Biochemist: The target is a bacterial protein containing an ArsR-type helix-turn-helix domain, and the design is a 63-residue minibinder.

Target sequence: MDKELAIESFAAFAQDSRLAIFRLLVREEPNGLPVGEISRRLGILPSTLSGHLGVLKRARLLKSTRHQREIHYCANLEAMNDLIGFMLEDCCNGQLENCSEMLSLLKSA

Starting binder: MKEDELDKLMAKGFKAIIEILEDILEIMKERGGASTKEIKKFQKLIDFFEKKGEKIIKKLEDS

Here is the predicted structure of the unmutated complex.
């Protein structure tokens, strides 16, 4: 993972509302949630939420999927795993394994 | 980017990652499918990030 991309990802996570959005979507794997439900569950105004979703999507931390006849936003767990790997390499010289196996278990159920 | 600004960003990133990892661990316990050994490995990863995050926060407080 490139250093500039990692910094963009940290900045996207490093805001209370955006972190809450990502954590909610992790709990909703693999289906995700539509924008209206995210707004309702977190109590974030739709106009504000749109901006936060844009930041997260630009940092590649969200994916959109079609679920039935709606567009759902899902957490991009591959991007999270890449960021974790970057943090481990930079901070600990690669002494710990990343969590790719555990994240795969979450996705598969 | 100054080293001080990078340290601040890293502290926020570590906090965010820790919270996300704790959520994932809780979900895995709720859904099952993860062994006791896998849960312990995941907890060690969380502990590592908590320790690193604390060091970065202390460094910022001393500056």
């Amino acid at each position: 993972m490139d250093k500039e991309l990692a910094i963009e990802s940290f900045a996207a996570f490093a805001q209370d509302s955006r972190l809450a959005i990502f954590r909610l979507l992790v709990r909703e794997e693999p289906n995700g949630l539509p924008v209206g439900e995210i707004s309702r569950r977190l109590g974030i105004l739709p106009s504000t939420l749109s901006g936060h979703l844009g930041v997260l999507k630009r940092a590649r931390l969200l994916k959109s999927t079609r679920h039935q006849r709606e567009i759902h936003y899902c957490a991009n767990l591959e991007a999270m795993n890449d960021l974790i790997g970057f943090m481990l390499e930079d901070c600990c010289n690669g002494q710990l394994e990343n969590c790719s196996e555990m994240l795969s278990l979450l996705k598969s159920a | 980017m100054k080293e001080d600004e990078l340290d601040k960003l890293m502290a926020k990133g570590f906090k965010a990652i820790i919270e996300i990892l704790e959520d994932i661990l809780e979900i895995m316990k709720e859904r099952g499918g993860a062994s006791t050994k896998e849960i312990k490995k995941f907890q060690k990863l969380i502990d590592f990030f908590e320790k690193k995050g604390e060091k970065i926060i202390k460094k910022l407080e001393d500056s």

What is the site like?

Structural biologist: It is mostly helical and hydrophobic. Binder helix 1 runs past target F10, F13 and L19 toward R23 and R27, while helix 2 covers target L88, C91 and M102. All structures and effects on binding here are computed rather than measured.

Biochemist: In the first trial, could E19→A boost the binder's affinity?

Structural biologist: No, predicted binding stays about level, so the starting design remains the current lead. Binder E19, in helix 1, lies against target R23 and forms a salt bridge with it, whereas alanine hardly reaches it. That bridge appears dispensable.

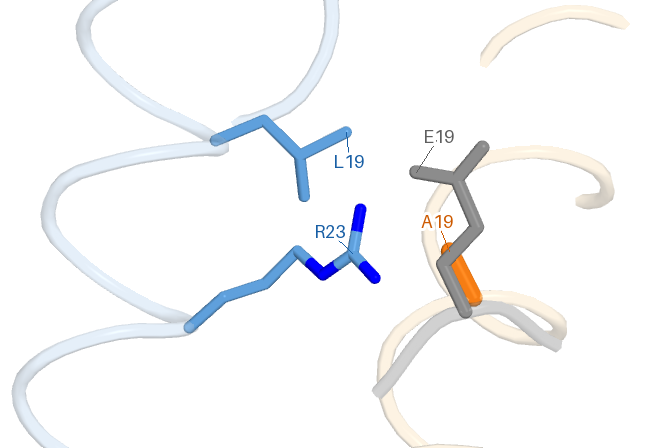
E19→A beside target L19 and R23, with the old side chain gray, the new one orange and target residues blue. Each close-up shows one of several predicted models, with close polar atoms joined by dashes; the discussion ignores those that don't recur across predictions.

Biochemist: Does K52→P make this a weaker binder?

Structural biologist: Yes, it is predicted to be weaker, and K52 stays. This helix 2 position loses its contact with target C91, although binder L9 and L21 pick up target A14 and I84, respectively. Proline lacks the backbone hydrogen that helices use for bonding, so it may distort this one.

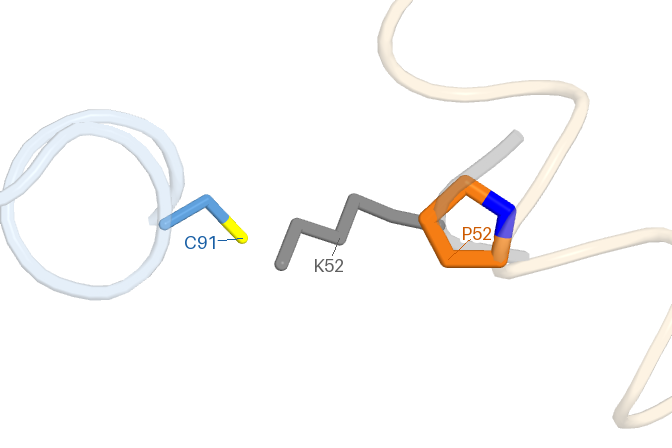
K52→P with target C91.

Biochemist: Is F14→Q favourable for binding?

Structural biologist: It is neutral in the predictions and is not kept. Binder F14, in helix 1, rests against target M87, while glutamine finds no lasting partner. The ring's contact seems to add little in this design.

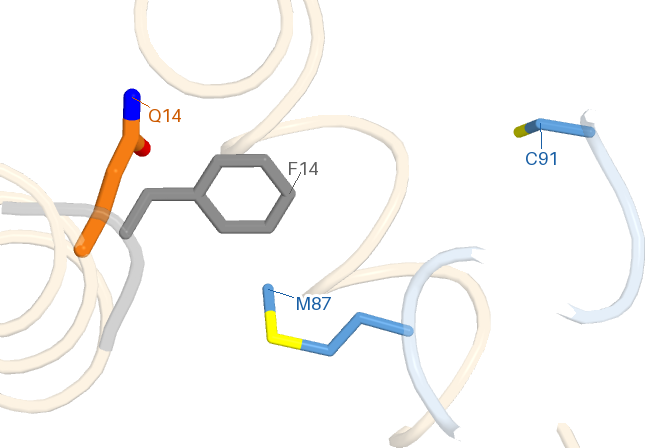
F14→Q with target M87 and C91.

Biochemist: Would D23→Q count as an affinity-maturing mutation?

Structural biologist: No, computed affinity stays roughly flat, so D23 remains. From helix 1, that aspartate forms salt bridges with target R23 and R27. Glutamine instead hydrogen-bonds to the R23 backbone and leans on target R23 and V26, which may compensate for the lost charge.

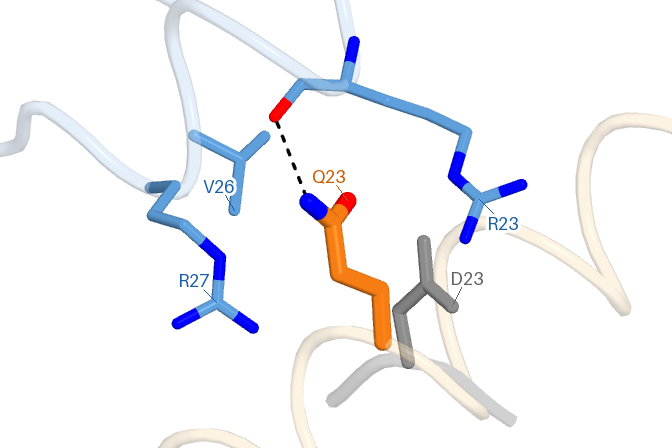
D23→Q with target R23, V26 and R27.

Biochemist: What would you anticipate from D23→A?

Structural biologist: A decline in predicted binding, so it is discarded. Alanine gives up the same salt bridges but only grazes target R23. Set beside glutamine, this suggests the charge can go only if other interactions replace it.

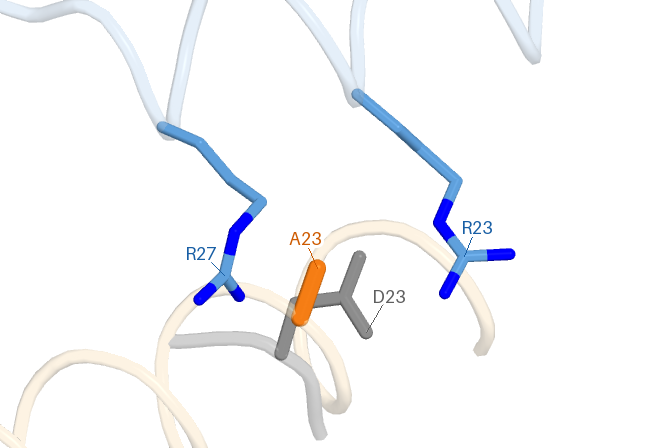
D23→A with target R23 and R27.

Biochemist: Could I17→V strengthen binding?

Structural biologist: Yes, modelled binding improves, and this becomes the current lead. In helix 1, isoleucine touches target L83, I84 and M87; valine keeps M87 and meets target F10 and F13 instead. Binder L9, M10 and L21 also gain target A14, I7 and I84, respectively. Being one carbon smaller, valine may let the helix settle more comfortably against this hydrophobic surface.

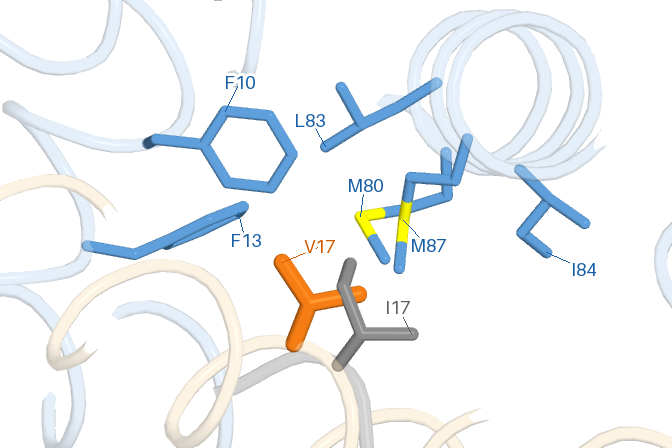
I17→V with target F10, F13, M80, L83, I84 and M87.

Biochemist: With V17 in place, does E19→A weaken the binder?

Structural biologist: No, predicted binding is essentially unchanged, and E19 stays. The salt bridge to target R23 again gives way to a glancing touch, while contacts shuffle around target I7, F10 and A14. The bridge looks optional in both backgrounds.

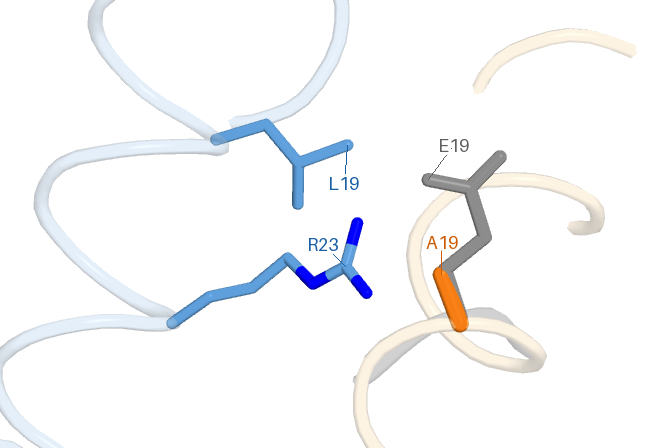
E19→A in the V17 design, with target L19 and R23.

Biochemist: Is A16→I a favourable mutation?

Structural biologist: No, it is computed to be unfavourable, so A16 remains. Either side chain contacts target F13 and L19 from helix 1, but with isoleucine the surroundings rearrange: binder V17, for instance, trades target F10 for M80, and binder M10 loses target I7. Alanine probably fills the available space already, so extra bulk may nudge the helix.

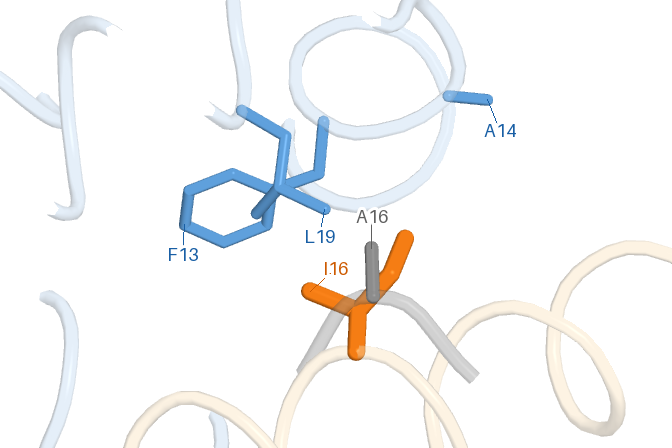
A16→I with target F13, A14 and L19.

Biochemist: Would G13→R mature the affinity?

Structural biologist: No, predicted affinity erodes sharply, and G13 stays. This helix 1 glycine just brushes target F10 and A14. With arginine, no reliable bound arrangement emerges, so its contacts are unknown. My inference is that the helix passes too close to the target here to admit a long, charged side chain.

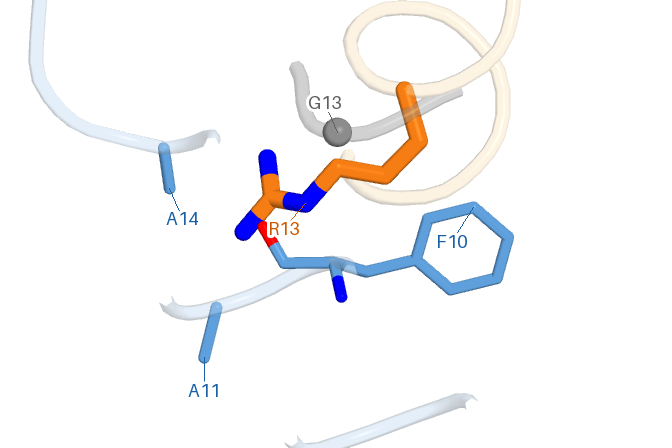
G13→R with target F10, A11 and A14.

Biochemist: What outcome would you expect from M10→E?

Structural biologist: An improvement in predicted binding, so E10 joins V17 in the current lead. Methionine, in helix 1, lies against target I7 and F10, whereas glutamate only skims F10. Binder L6 gains target I7, binder L9 exchanges target A14 for F10, and binder V17 moves from target F10 and F13 to M80. Similar shifts accompany A16→I, so the contacts do not readily explain the gain.

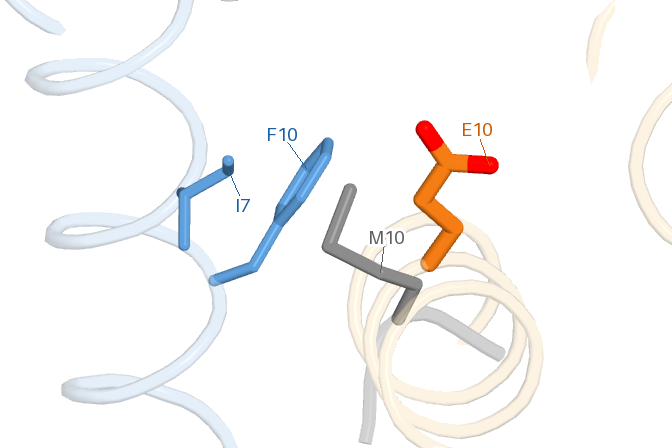
M10→E with target I7 and F10.

Biochemist: Could K52→E boost affinity?

Structural biologist: Yes, it is predicted to, and the current lead now carries E10, V17 and E52. In the preceding lead, K52 has no persistent target contact; glutamate brings this part of helix 2 back against target C91. Binder L45 also gains target C99, although binder E38 approaches the like-charged target E101. Better seating of helix 2 may outweigh that repulsion.

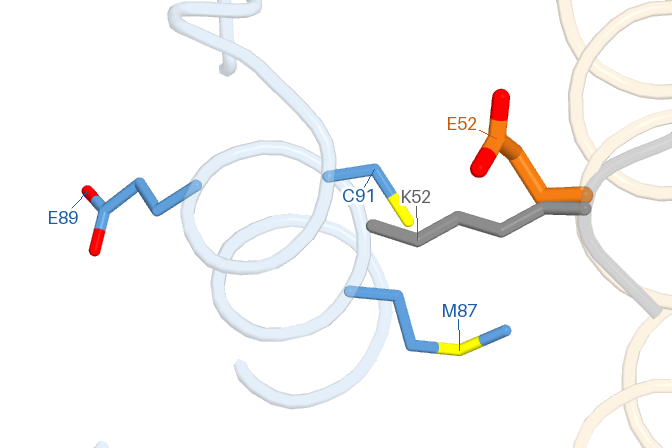
K52→E with target M87, E89 and C91.

Biochemist: Does D23→Y make it a weaker binder?

Structural biologist: Yes, far weaker by prediction, so D23 is retained. Tyrosine lies against target R23 and R27 and hydrogen-bonds to R27, but the aspartate's salt bridges are gone. Binder E19 also loses its bridge to R23, I27 its contact with target V26, and R31 its hydrogen bond to the target E29 backbone. Despite a new bridge from binder E30 to R27, the large ring seems to unsettle this end of the interface.

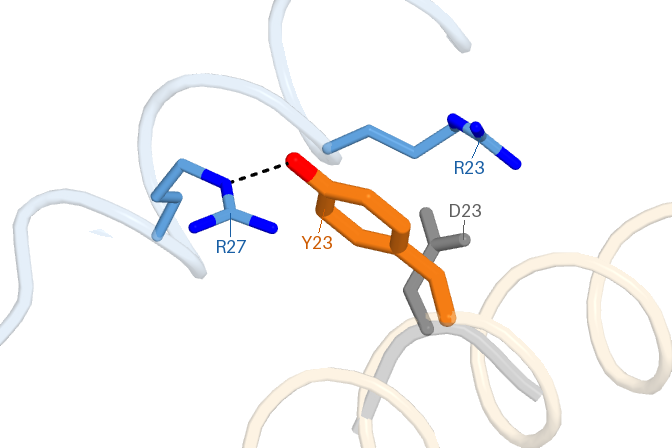
D23→Y with target R23 and R27.

Biochemist: Would you call E10→D favourable?

Structural biologist: No, the prediction is unfavourable, and E10 stays. In the current lead, binder E10 rests on target F10, near the like-charged target D90. Aspartate contacts target A14 instead, and binder L9, V17 and I24 lose target A11, M80 and V26, respectively. Since the charge is the same, the shorter reach or poorer helix-forming tendency of aspartate may be responsible.

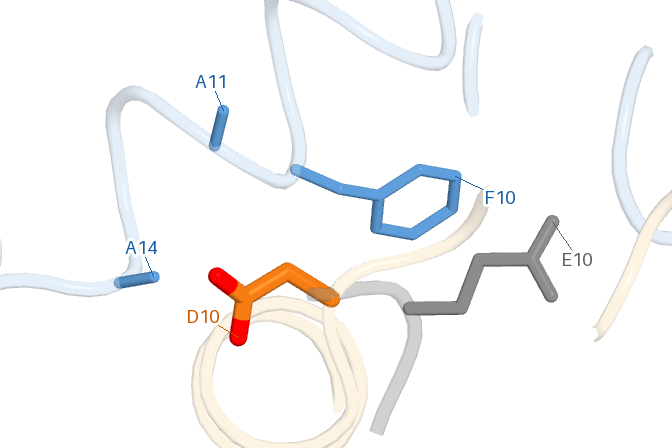
E10→D with target F10, A11 and A14, the old binder superimposed on the new pose.

Biochemist: Is L9→D an affinity-maturing mutation?

Structural biologist: No, computed affinity falls, so L9 remains. This helix 1 leucine covers target F10 and A11, while aspartate scarcely reaches F10 and A14. Binder K12 gains a salt bridge to target D16, but binder D23 loses its bridge to R27, and V17 and I24 lose target M80 and V26. A charge facing this nonpolar patch probably disturbs the fit along the helix.

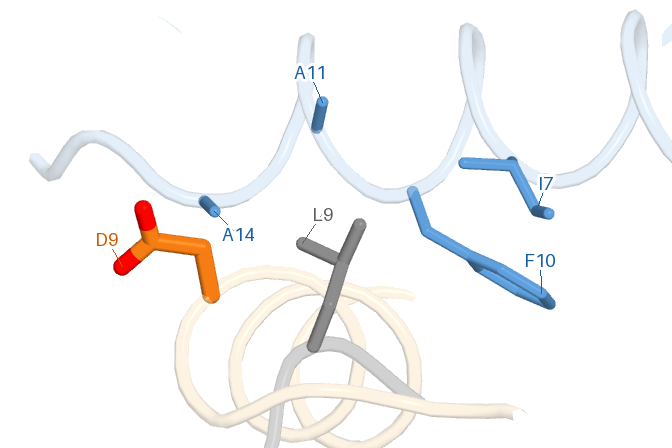
L9→D with target I7, F10, A11 and A14.

Biochemist: What do you anticipate for I20→K?

Structural biologist: A steep decline in predicted binding, so I20 stays. From helix 1, isoleucine nestles among target F13, L19, F22 and M80. The lysine variant cannot be placed on the target with confidence. Burying a charge in that hydrophobic pocket would be costly, which is the likely cause.

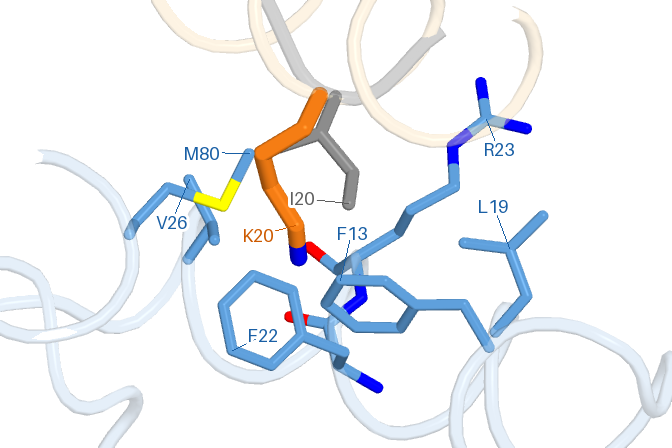
I20→K with target F13, L19, F22, R23, V26 and M80, the variant superimposed on the earlier design's pose.

Biochemist: Could F14→I improve binding?

Structural biologist: No, predicted binding drops greatly, and F14 is kept. Phenylalanine sits against target M87, whereas isoleucine makes only marginal contact with target F10 and M87. Binder K12 gains target A14, and binder E26 bridges to target R27. Losing M87 is not explanation enough, because glutamine loses it harmlessly in the starting design. Isoleucine's branching near the backbone may fit poorly, or the current lead may depend more on the ring.

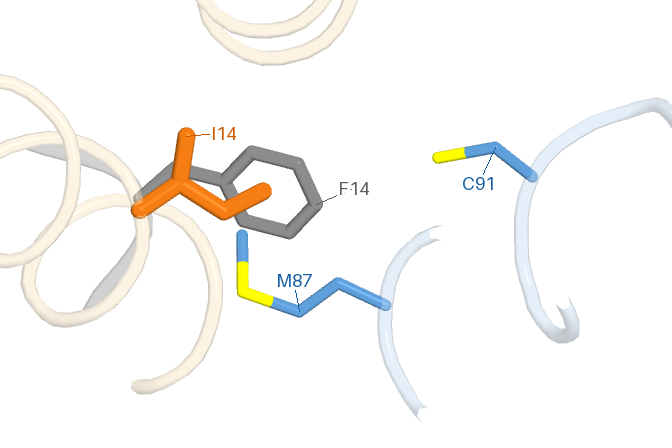
F14→I with target M87 and C91.

Biochemist: Which design comes out best overall?

Structural biologist: The one combining M10→E, I17→V and K52→E. Its predicted binding is far better than the starting design's, and its interface is modelled with confidence.

Final binder: MKEDELDKLEAKGFKAVIEILEDILEIMKERGGASTKEIKKFQKLIDFFEKEGEKIIKKLEDS

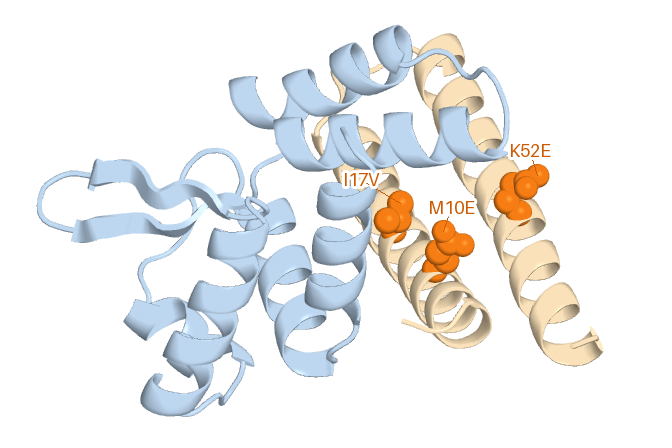
The whole final complex, with the target pale blue, the binder pale orange and the side chains from M10→E, I17→V and K52→E as orange spheres.

Biochemist: So what does this target want from a binder?

Structural biologist: The predictions favour a closely fitted hydrophobic face on helix 1: binder L9 against target F10 and A11, I20 in the pocket around target F13 and F22, and small residues between them, namely G13, A16 and valine rather than isoleucine at 17. Binder I24, I27, M28, F42, L45, F48 and F49 extend the modelled hydrophobic interface, though no trial tests them.

Facing target R23 and R27, binder position 23 does best with a modest polar side chain, aspartate or, in the starting design, glutamine, while the E19 salt bridge appears optional. Glutamate is favoured at binder positions 10 and 52, although neither forms a salt bridge with the target.

The predictions argue against aspartate at binder positions 9 and 10, lysine at 20, added bulk at 13 and 16, isoleucine at 14, alanine or tyrosine at 23, and proline at 52.